# Side-chain chemistry of a minibinder against YbeY

Target, the bacterial endoribonuclease YbeY: MLEIDNQTPLESDFLLLEKIANVLAPTQIIELVLVSDETIREINKDLRGCDYATDVLSFPLEAIPHTPLGSVVINAPLAQTNALKLGHSLENEIALLFIHGVLHLLGYDHEKDKGEQRQKESELIKAFNLPLSLIERTQD

Starting design, a 64-residue minibinder: SRERRRIMKAKLEAFIRENPEEVAEAVAKFKNGEKMTMEQKRILRKYRIFLAAYLAKDDDYDYF

Here is the predicted structure of the unmutated complex.
């Protein structure tokens, strides 16, 4: 289940993101929050002491019945800039960031795993026909 | 670390102090399973995010 808080002028039906959420968390609620550079910069500064606008933040929350698994906060203006730079749609860019964020909510950690997060991202990129350039970005 | 948790506790307390009735109502509706407005959902989200950051172990903090 996907609950959307769109704080930006972006217009979308978010059907792709709903399908992704149903595959990854079919019995859980995920909050998606779309924000501006200023909003995510304030969040990042408040919570991590970093004074810059990032592309995505993930907030895992304590699992309580009828409550969201967590929140994925996406910087929509930065996603638009990156989509133009990479030559694909904003929708595809947001989908990549959302996949990455949801996998973090599910406990994947590419810094400590054996490639499990990257394998899962690749499967979803293929399953949802997302651009191959998105795979290259996740090889860090 | 104790410094991170102290800072996060202060931010949580400041958020509650700035919105005392709104936070109390949003939390009560959440606990009772009552329908919430979008504004109440946004207040609850901020509350839960600050609370989660305060309670997080140092190993888990990098998820924020």
């Amino acid at each position: 289940m996907l609950e959307i808080d769109n704080q930006t002028p972006l217009e979308s039906d978010f059907l792709l993101l709903e399908k992704i959420a149903n595959v990854l968390a079919p019995t859980q609620i995920i909050e998606l929050v779309l924000v501006s550079d200023e909003t995510i910069r304030e969040i990042n500064k408040d919570l991590r002491g970093c004074d810059y606008a990032t592309d995505v933040l993930s907030f895992p929350l304590e699992a309580i019945p009828h409550t969201p698994l967590g929140s994925v906060v996406i910087n929509a203006p930065l996603a638009q800039t990156n989509a133009l730079k990479l030559g694909h749609s904003l929708e595809n860019e947001i989908a990549l960031l959302f996949i990455h964020g949801v996998l973090h909510l599910l406990g994947y950690d590419h810094e400590k795993d054996k490639g499990e997060q990257r394998q899962k991202e690749s499967e979803l990129i293929k399953a949802f026909n997302l651009p191959l350039s998105l795979i290259e970005r996740t090889q860090d | 670390s104790r410094e991170r948790r102290r800072i996060m506790k202060a931010k949580l307390e400041a958020f509650i102090r700035e919105n005392p009735e709104e936070v109390a109502e949003a939390v009560a509706k959440f606990k009772n399973g009552e329908k919430m407005t979008m504004e109440q959902k946004r207040i609850l989200r901020k509350y839960r995010i600050f609370l989660a950051a305060y309670l997080a172990k140092d190993d888990d903090y990098d998820y924020f």

The site combined acidic and hydrophobic surfaces. From binder helix 3, R42 formed a salt bridge with target D5, and R45 with target D5 and E31. Further along that helix, R48, I49 and F50 lay against target L61, F59 and L47, respectively. Binder helix 1 placed M8 against target L47 and paired K11 with target D46, while the binder's aromatic C-terminal tail reached target L47, R48, F59 and P60.

The structures and binding effects described here are plausible computed estimates, and none was measured. Each candidate was made from, and compared with, the best design up to that point, called the current lead.

## Helices 2 and 3 beside the target's E62–P68 loop

F30A, in binder helix 2, was computed to be strongly favorable. The phenylalanine had only grazed target T67, whereas alanine lightly touched target I64 through T67. Binder R48 also gained hydrogen bonds to target T67 and the backbone of E62 and P68. Removing the bulky ring probably let this loop settle around the arginine. The candidate became the current lead.

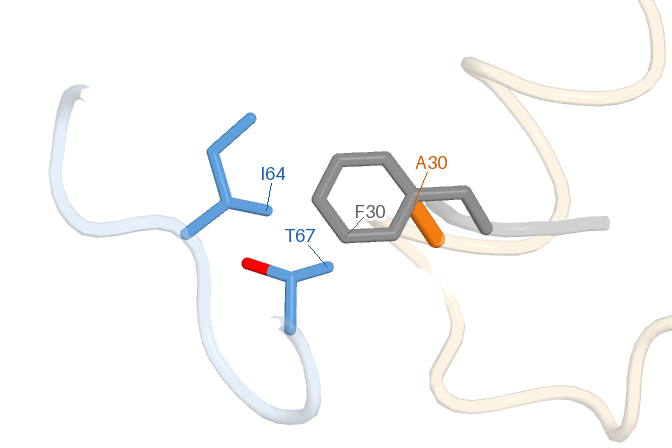
F30A beside target I64 and T67, with the old side chain in gray, the new one in orange and target residues in blue. Only one of the repeated predictions is pictured each time, with dashes for its possible hydrogen bonds; the description keeps to bonds found in a majority of the models.

With L55P, in binder helix 3, predicted affinity decreased sharply. Leucine had made only marginal contact with target E62, yet the proline variant could not be placed reliably on the target. Proline lacks the amide hydrogen needed for helical hydrogen bonding, so damage to the helix was a likelier cause than the lost contact.

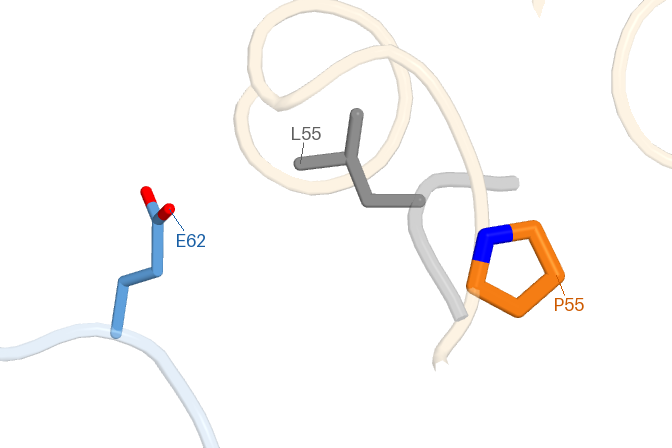
L55P near target E62, with the variant laid onto the earlier design's pose.

R48N, also in binder helix 3, ranked lower than the current lead. Asparagine still rested against target L61 but lost the hydrogen bonds to E62, T67 and P68, presumably because it was too short. Elsewhere, binder M8 and F50 came away from target L47, while binder R4 gained hydrogen bonds to the backbone of target K45 and D46.

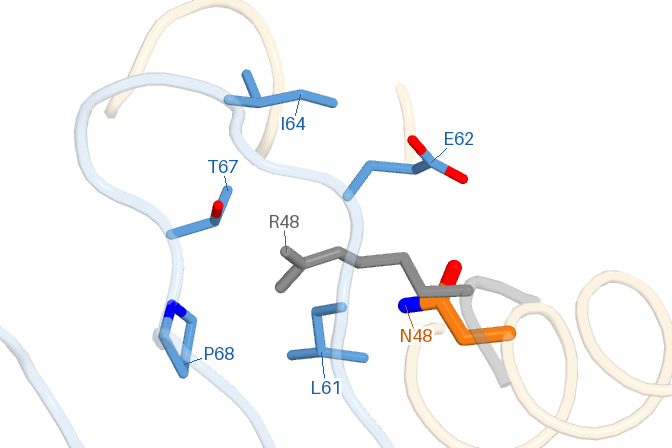
R48N with target L61, E62, I64, T67 and P68.

L55M was predicted to be harmless, though without benefit, and was not kept. Methionine made no lasting target contact where leucine had brushed target E62. Both side chains suit a helix, supporting the inference that proline's penalty at this binder position came from the backbone.

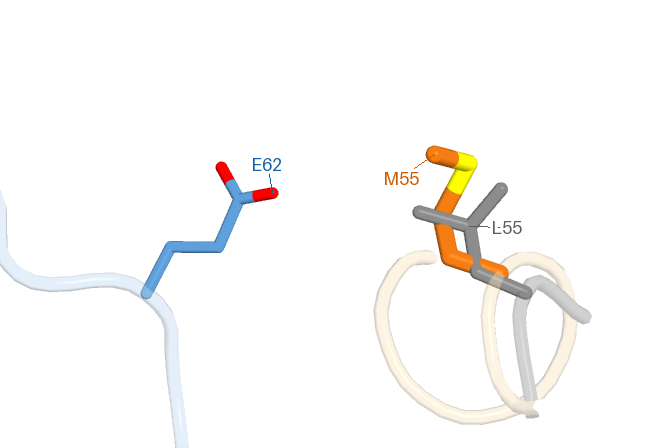
L55M beside target E62.

## Along the binding face of helix 3

Predicted affinity increased with F50L, which joined F30A in the current lead. The binder's phenylalanine had pressed against target L47, whereas leucine only skimmed it. Reduced contact does not itself explain the gain, although the smaller side chain may have fitted this spot with less strain.

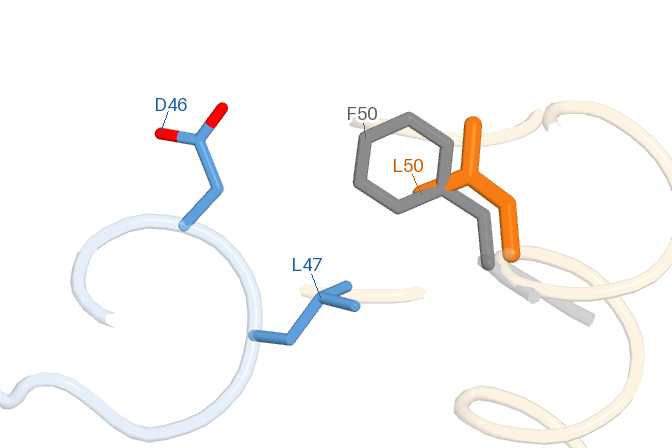
F50L next to target D46 and L47.

R48I was predicted to be very harmful. The binder's isoleucine packed against target L61, I64 and T67, and new contacts appeared elsewhere, including binder V27 against target I64. The arginine's hydrogen bonds to the loop were all lost, however. Added hydrophobic packing apparently could not replace a long side chain able to donate hydrogen bonds to backbone carbonyls.

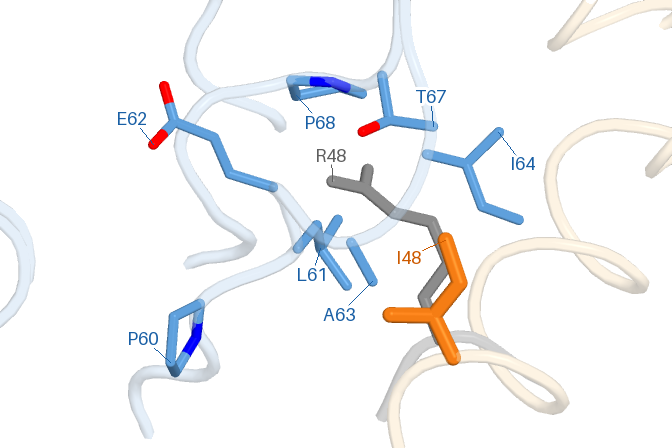
R48I among target P60 through I64, T67 and P68.

A53L left predicted affinity about the same. Leucine turned a faint touch on target L47 into full packing, and the binder's tail gained contacts with target R48, H104 and E111. Binder I49 lost its own contact with target L47, so gains and losses may have cancelled. The lead retained alanine.

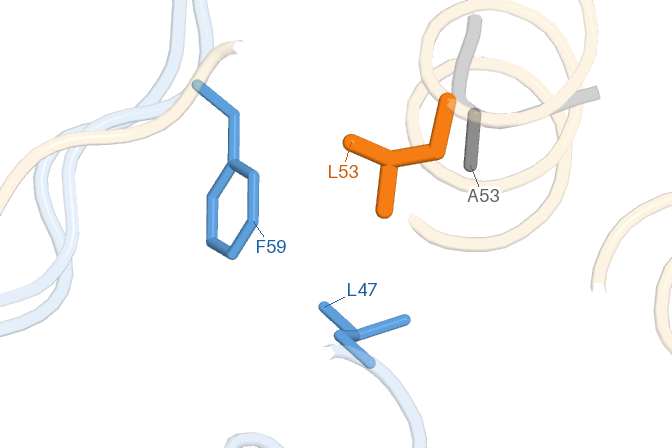
A53L with target L47 and F59.

R42N was computed to be strongly unfavorable. The binder's arginine had lain against target D5 and formed a salt bridge with it; with asparagine, the binding arrangement became uncertain. A short, neutral amide cannot reproduce that charge pairing, which suggests that R42 helped anchor the helix to the target's acidic strand.

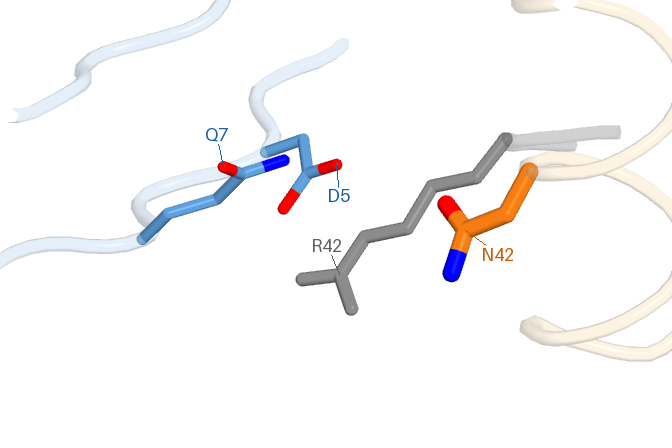
R42N near target D5 and Q7.

## Binder loops and helices around the site

G33T, in the loop after binder helix 2, ranked level with the current lead and was set aside. Glycine's slight contact with target H66 disappeared and the binder shifted. Binder R45 lost its salt bridge to target E31, and binder R48 its hydrogen bonds to target E62 and T67. New contacts, including binder K11 with the target D46 backbone and binder R42 with target Q7, may have compensated.

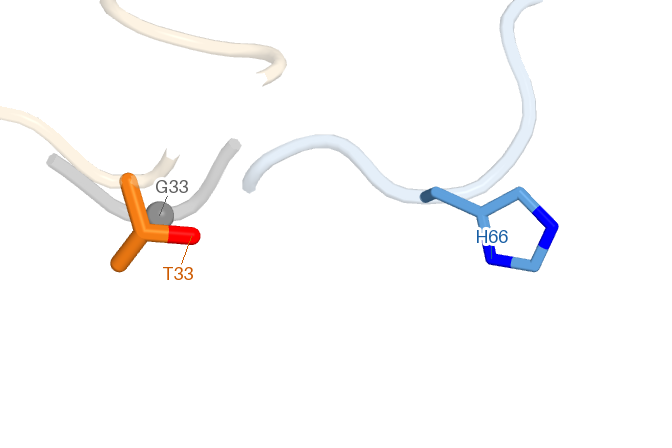
G33T beside target H66.

D59E, in the binder's tail, was computed to be neutral. Aspartate had no persistent partner, and the longer glutamate only just reached target K112. Their charges were complementary, but so glancing an approach probably offered little, and the lead was unchanged.

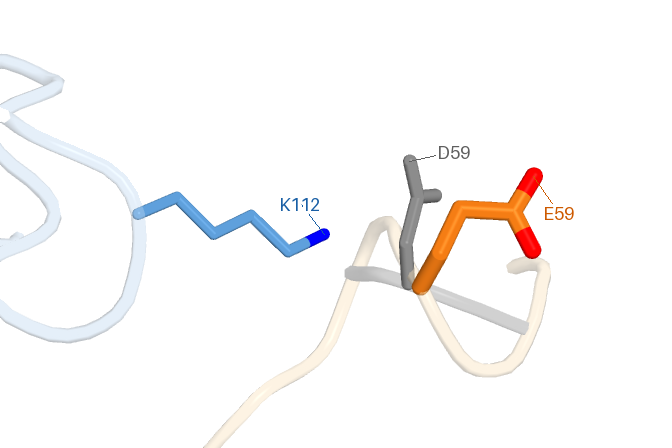
D59E near target K112.

Predicted affinity hardly moved with G33N. Asparagine settled against target H66, which the binder's glycine had scarcely reached, but it was not carried forward. Taken with the threonine variant, this suggested that contact with the histidine from this position mattered little.

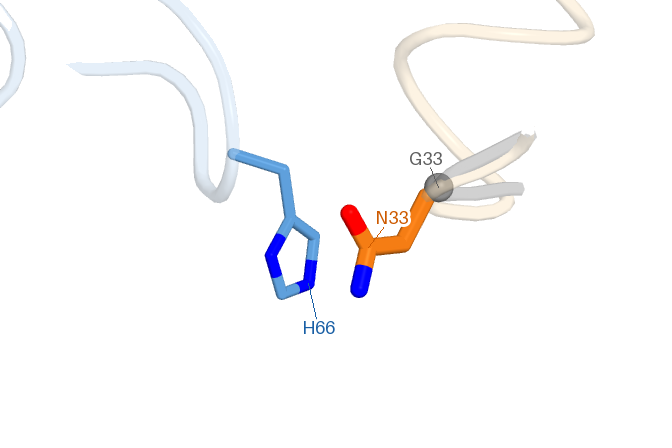
G33N with target H66.

R2E, at the start of binder helix 1, was predicted to be harmless. Neither side chain engaged the target steadily, which probably explains why a charge reversal was tolerated. Extra tail contacts with target R48, H100 and H104 brought no net advantage, and the lead kept arginine.

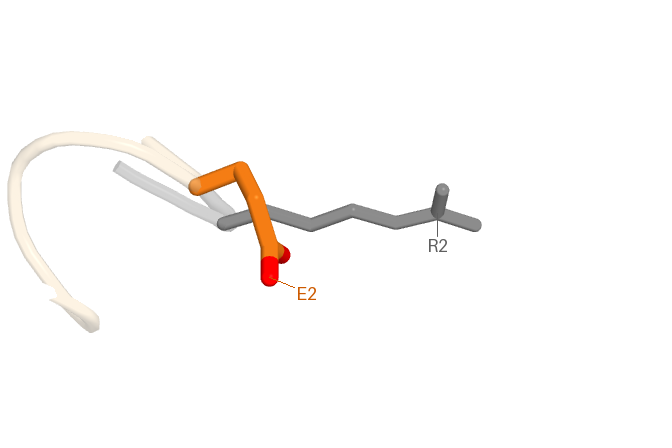
R2E, with no target residue close enough to be drawn.

A52I, in binder helix 3, ranked lower. Alanine had lightly touched target P60 and L61, while isoleucine kept only a faint contact with P60. That small difference does not clearly explain the result; a bulkier side chain may have hindered the close approach of the helix.

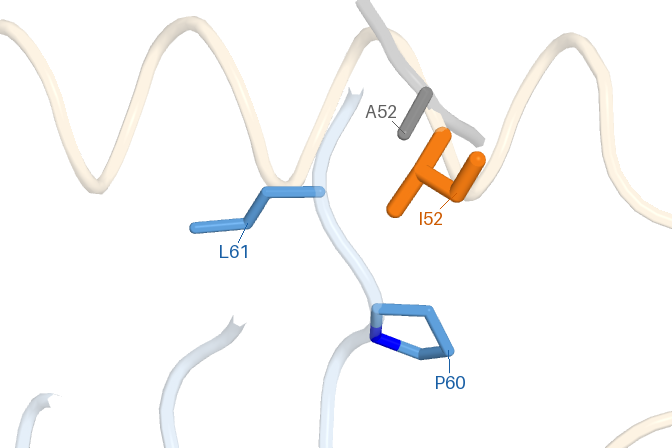
A52I facing target P60 and L61.

M36L made no appreciable difference to predicted affinity and was not adopted. In this binder loop between helices 2 and 3, neither methionine nor leucine held a target contact, consistent with a conservative exchange outside the interface.

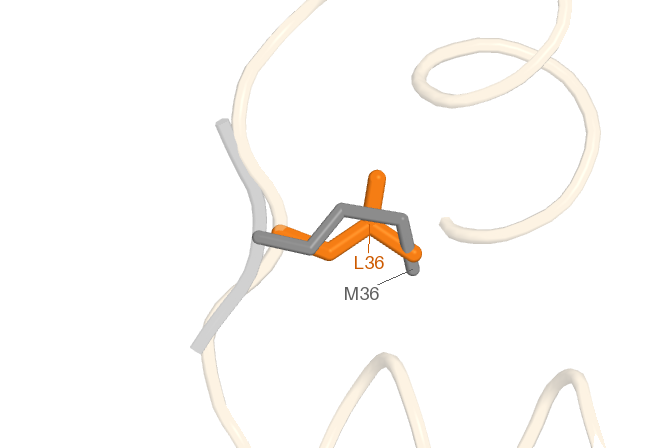
M36L, with no target residue near enough to show.

## The C-terminal tail

With D62I, predicted affinity increased greatly. The binder's aspartate had lacked a stable partner, whereas isoleucine nestled against target R48, L57 and F59. The binder shifted, and its Y63 gained a backbone-to-backbone hydrogen bond with target S58 and packing against target D109. Binder Y61 also recovered its hydrogen bond to the target L47 backbone, although binder R45 stopped packing against target D5.

Leucine, phenylalanine and the aliphatic stem of arginine offer a largely nonpolar surface, where burying a carboxylate would be costly. Isoleucine probably fastened the tail there and aligned its backbone with the target strand. This candidate became the current lead.

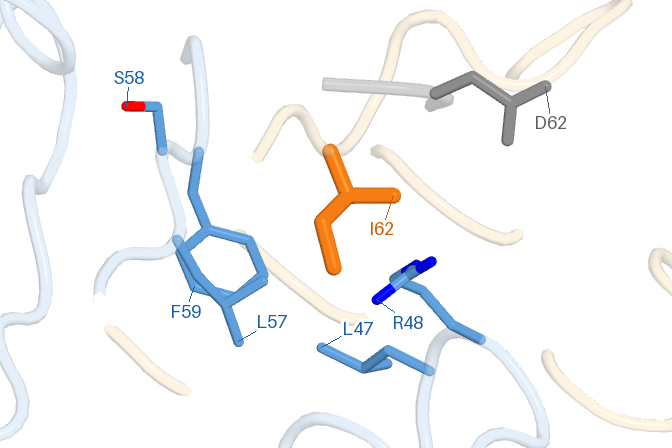
D62I with target L47, R48, L57, S58 and F59, with the old binder laid onto the new pose.

Y63L ranked about the same as the new lead and was not kept. Leucine preserved the backbone hydrogen bond with target S58 and the packing on target H104, but gave up P60 and D109. Binder I62 gained contact with target L47, while binder F64 lost a hydrogen bond to target H100. The aromatic ring appeared dispensable, perhaps because backbone pairing did not require it.

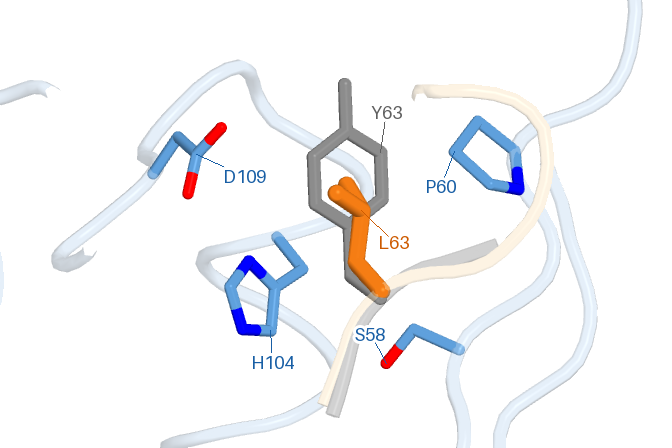
Y63L with target S58, P60, H104 and D109.

## Helix 3 opposite target P60–P68

L44F was computed to be neither favorable nor unfavorable. The binder's new ring lay against target T67, which leucine had only brushed. Covering more of a small, polar side chain presumably added little, so leucine stayed in the lead.

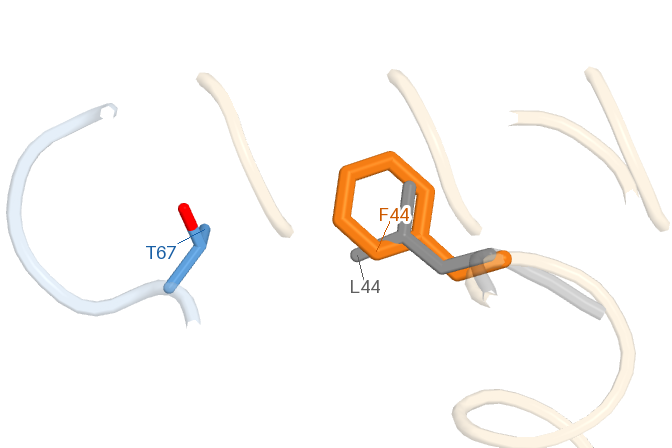
L44F beside target T67.

A52L was predicted to be harmful. Leucine made fuller contact with target P60 than alanine had, but binder F64 lost its packing against target E111. Leucine favors helices and, unlike isoleucine, is not β-branched. Since both were unfavorable here, bulk was the likelier shared problem.

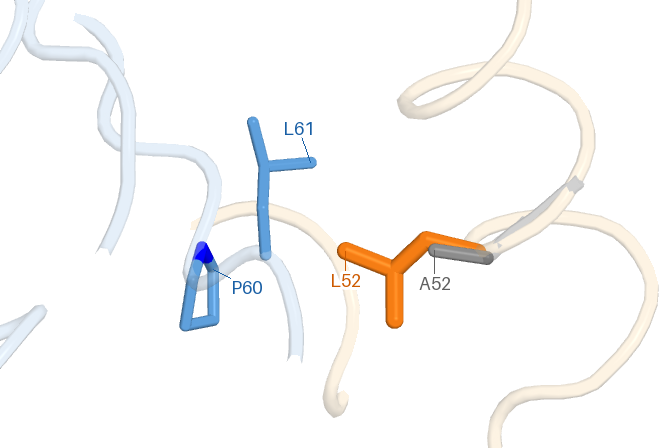
A52L facing target P60 and L61.

Predicted affinity decreased with R48E. The binder's glutamate packed against target L61, I64 and T67 and kept a hydrogen bond to T67, while binder V27 and Y47 gained contact with target I64. The hydrogen bonds to the backbone of target E62 and P68 disappeared. A carboxylate can accept a hydrogen bond from threonine but cannot donate one to a carbonyl. Every replacement of binder R48 lost these backbone bonds, making them the likeliest reason for the preference for arginine.

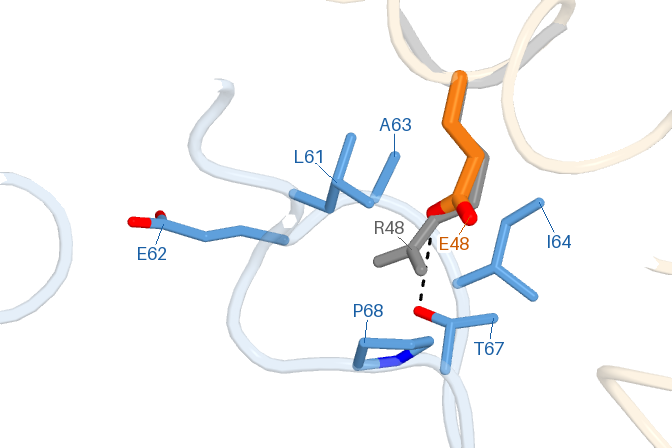
R48E among target L61 through I64, T67 and P68.

## The interface as a whole

The best design combined F30A+F50L+D62I. It ranked far higher than the start, and its interface was predicted with confidence.

Final sequence: SRERRRIMKAKLEAFIRENPEEVAEAVAKAKNGEKMTMEQKRILRKYRILLAAYLAKDDDYIYF

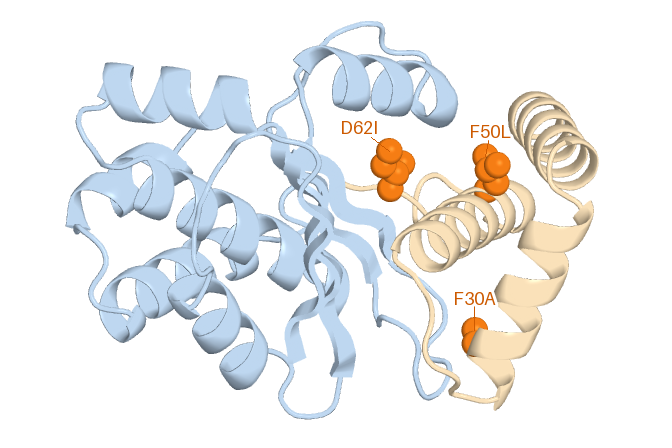
The whole final complex, with the target in pale blue, the binder in pale orange and side chains that differ from the start as orange spheres.

Against this target, the predictions favored arginine at binder position 42, pairing with target D5, and at binder position 48, donating hydrogen bonds to the target's E62–P68 loop. Binder K11, K41 and R45 added salt bridges to target D46, E3 and D5/E31, respectively, although these positions were never varied.

On the nonpolar surface, the predictions favored a hydrophobic side chain such as isoleucine at binder position 62, against target L57, F59 and R48. Next to it, the backbone of position 63 paired with target S58 whether it carried tyrosine or leucine. Binder M8, I49 and Y61 covered target L47, and binder F64 reached target R48, H100, H104 and E111, but their individual contributions went untested.

Elsewhere on the binder, smaller side chains were preferred: alanine at positions 30 and 52, and leucine over phenylalanine at 50. Changes at peripheral positions such as 2, 33, 36 and 59 offered no computed gain. The predictions argued against bulk at 30 or 52, aspartate at 62, proline at 55 within helix 3, and replacing either R42 or R48, even where the replacement added packing.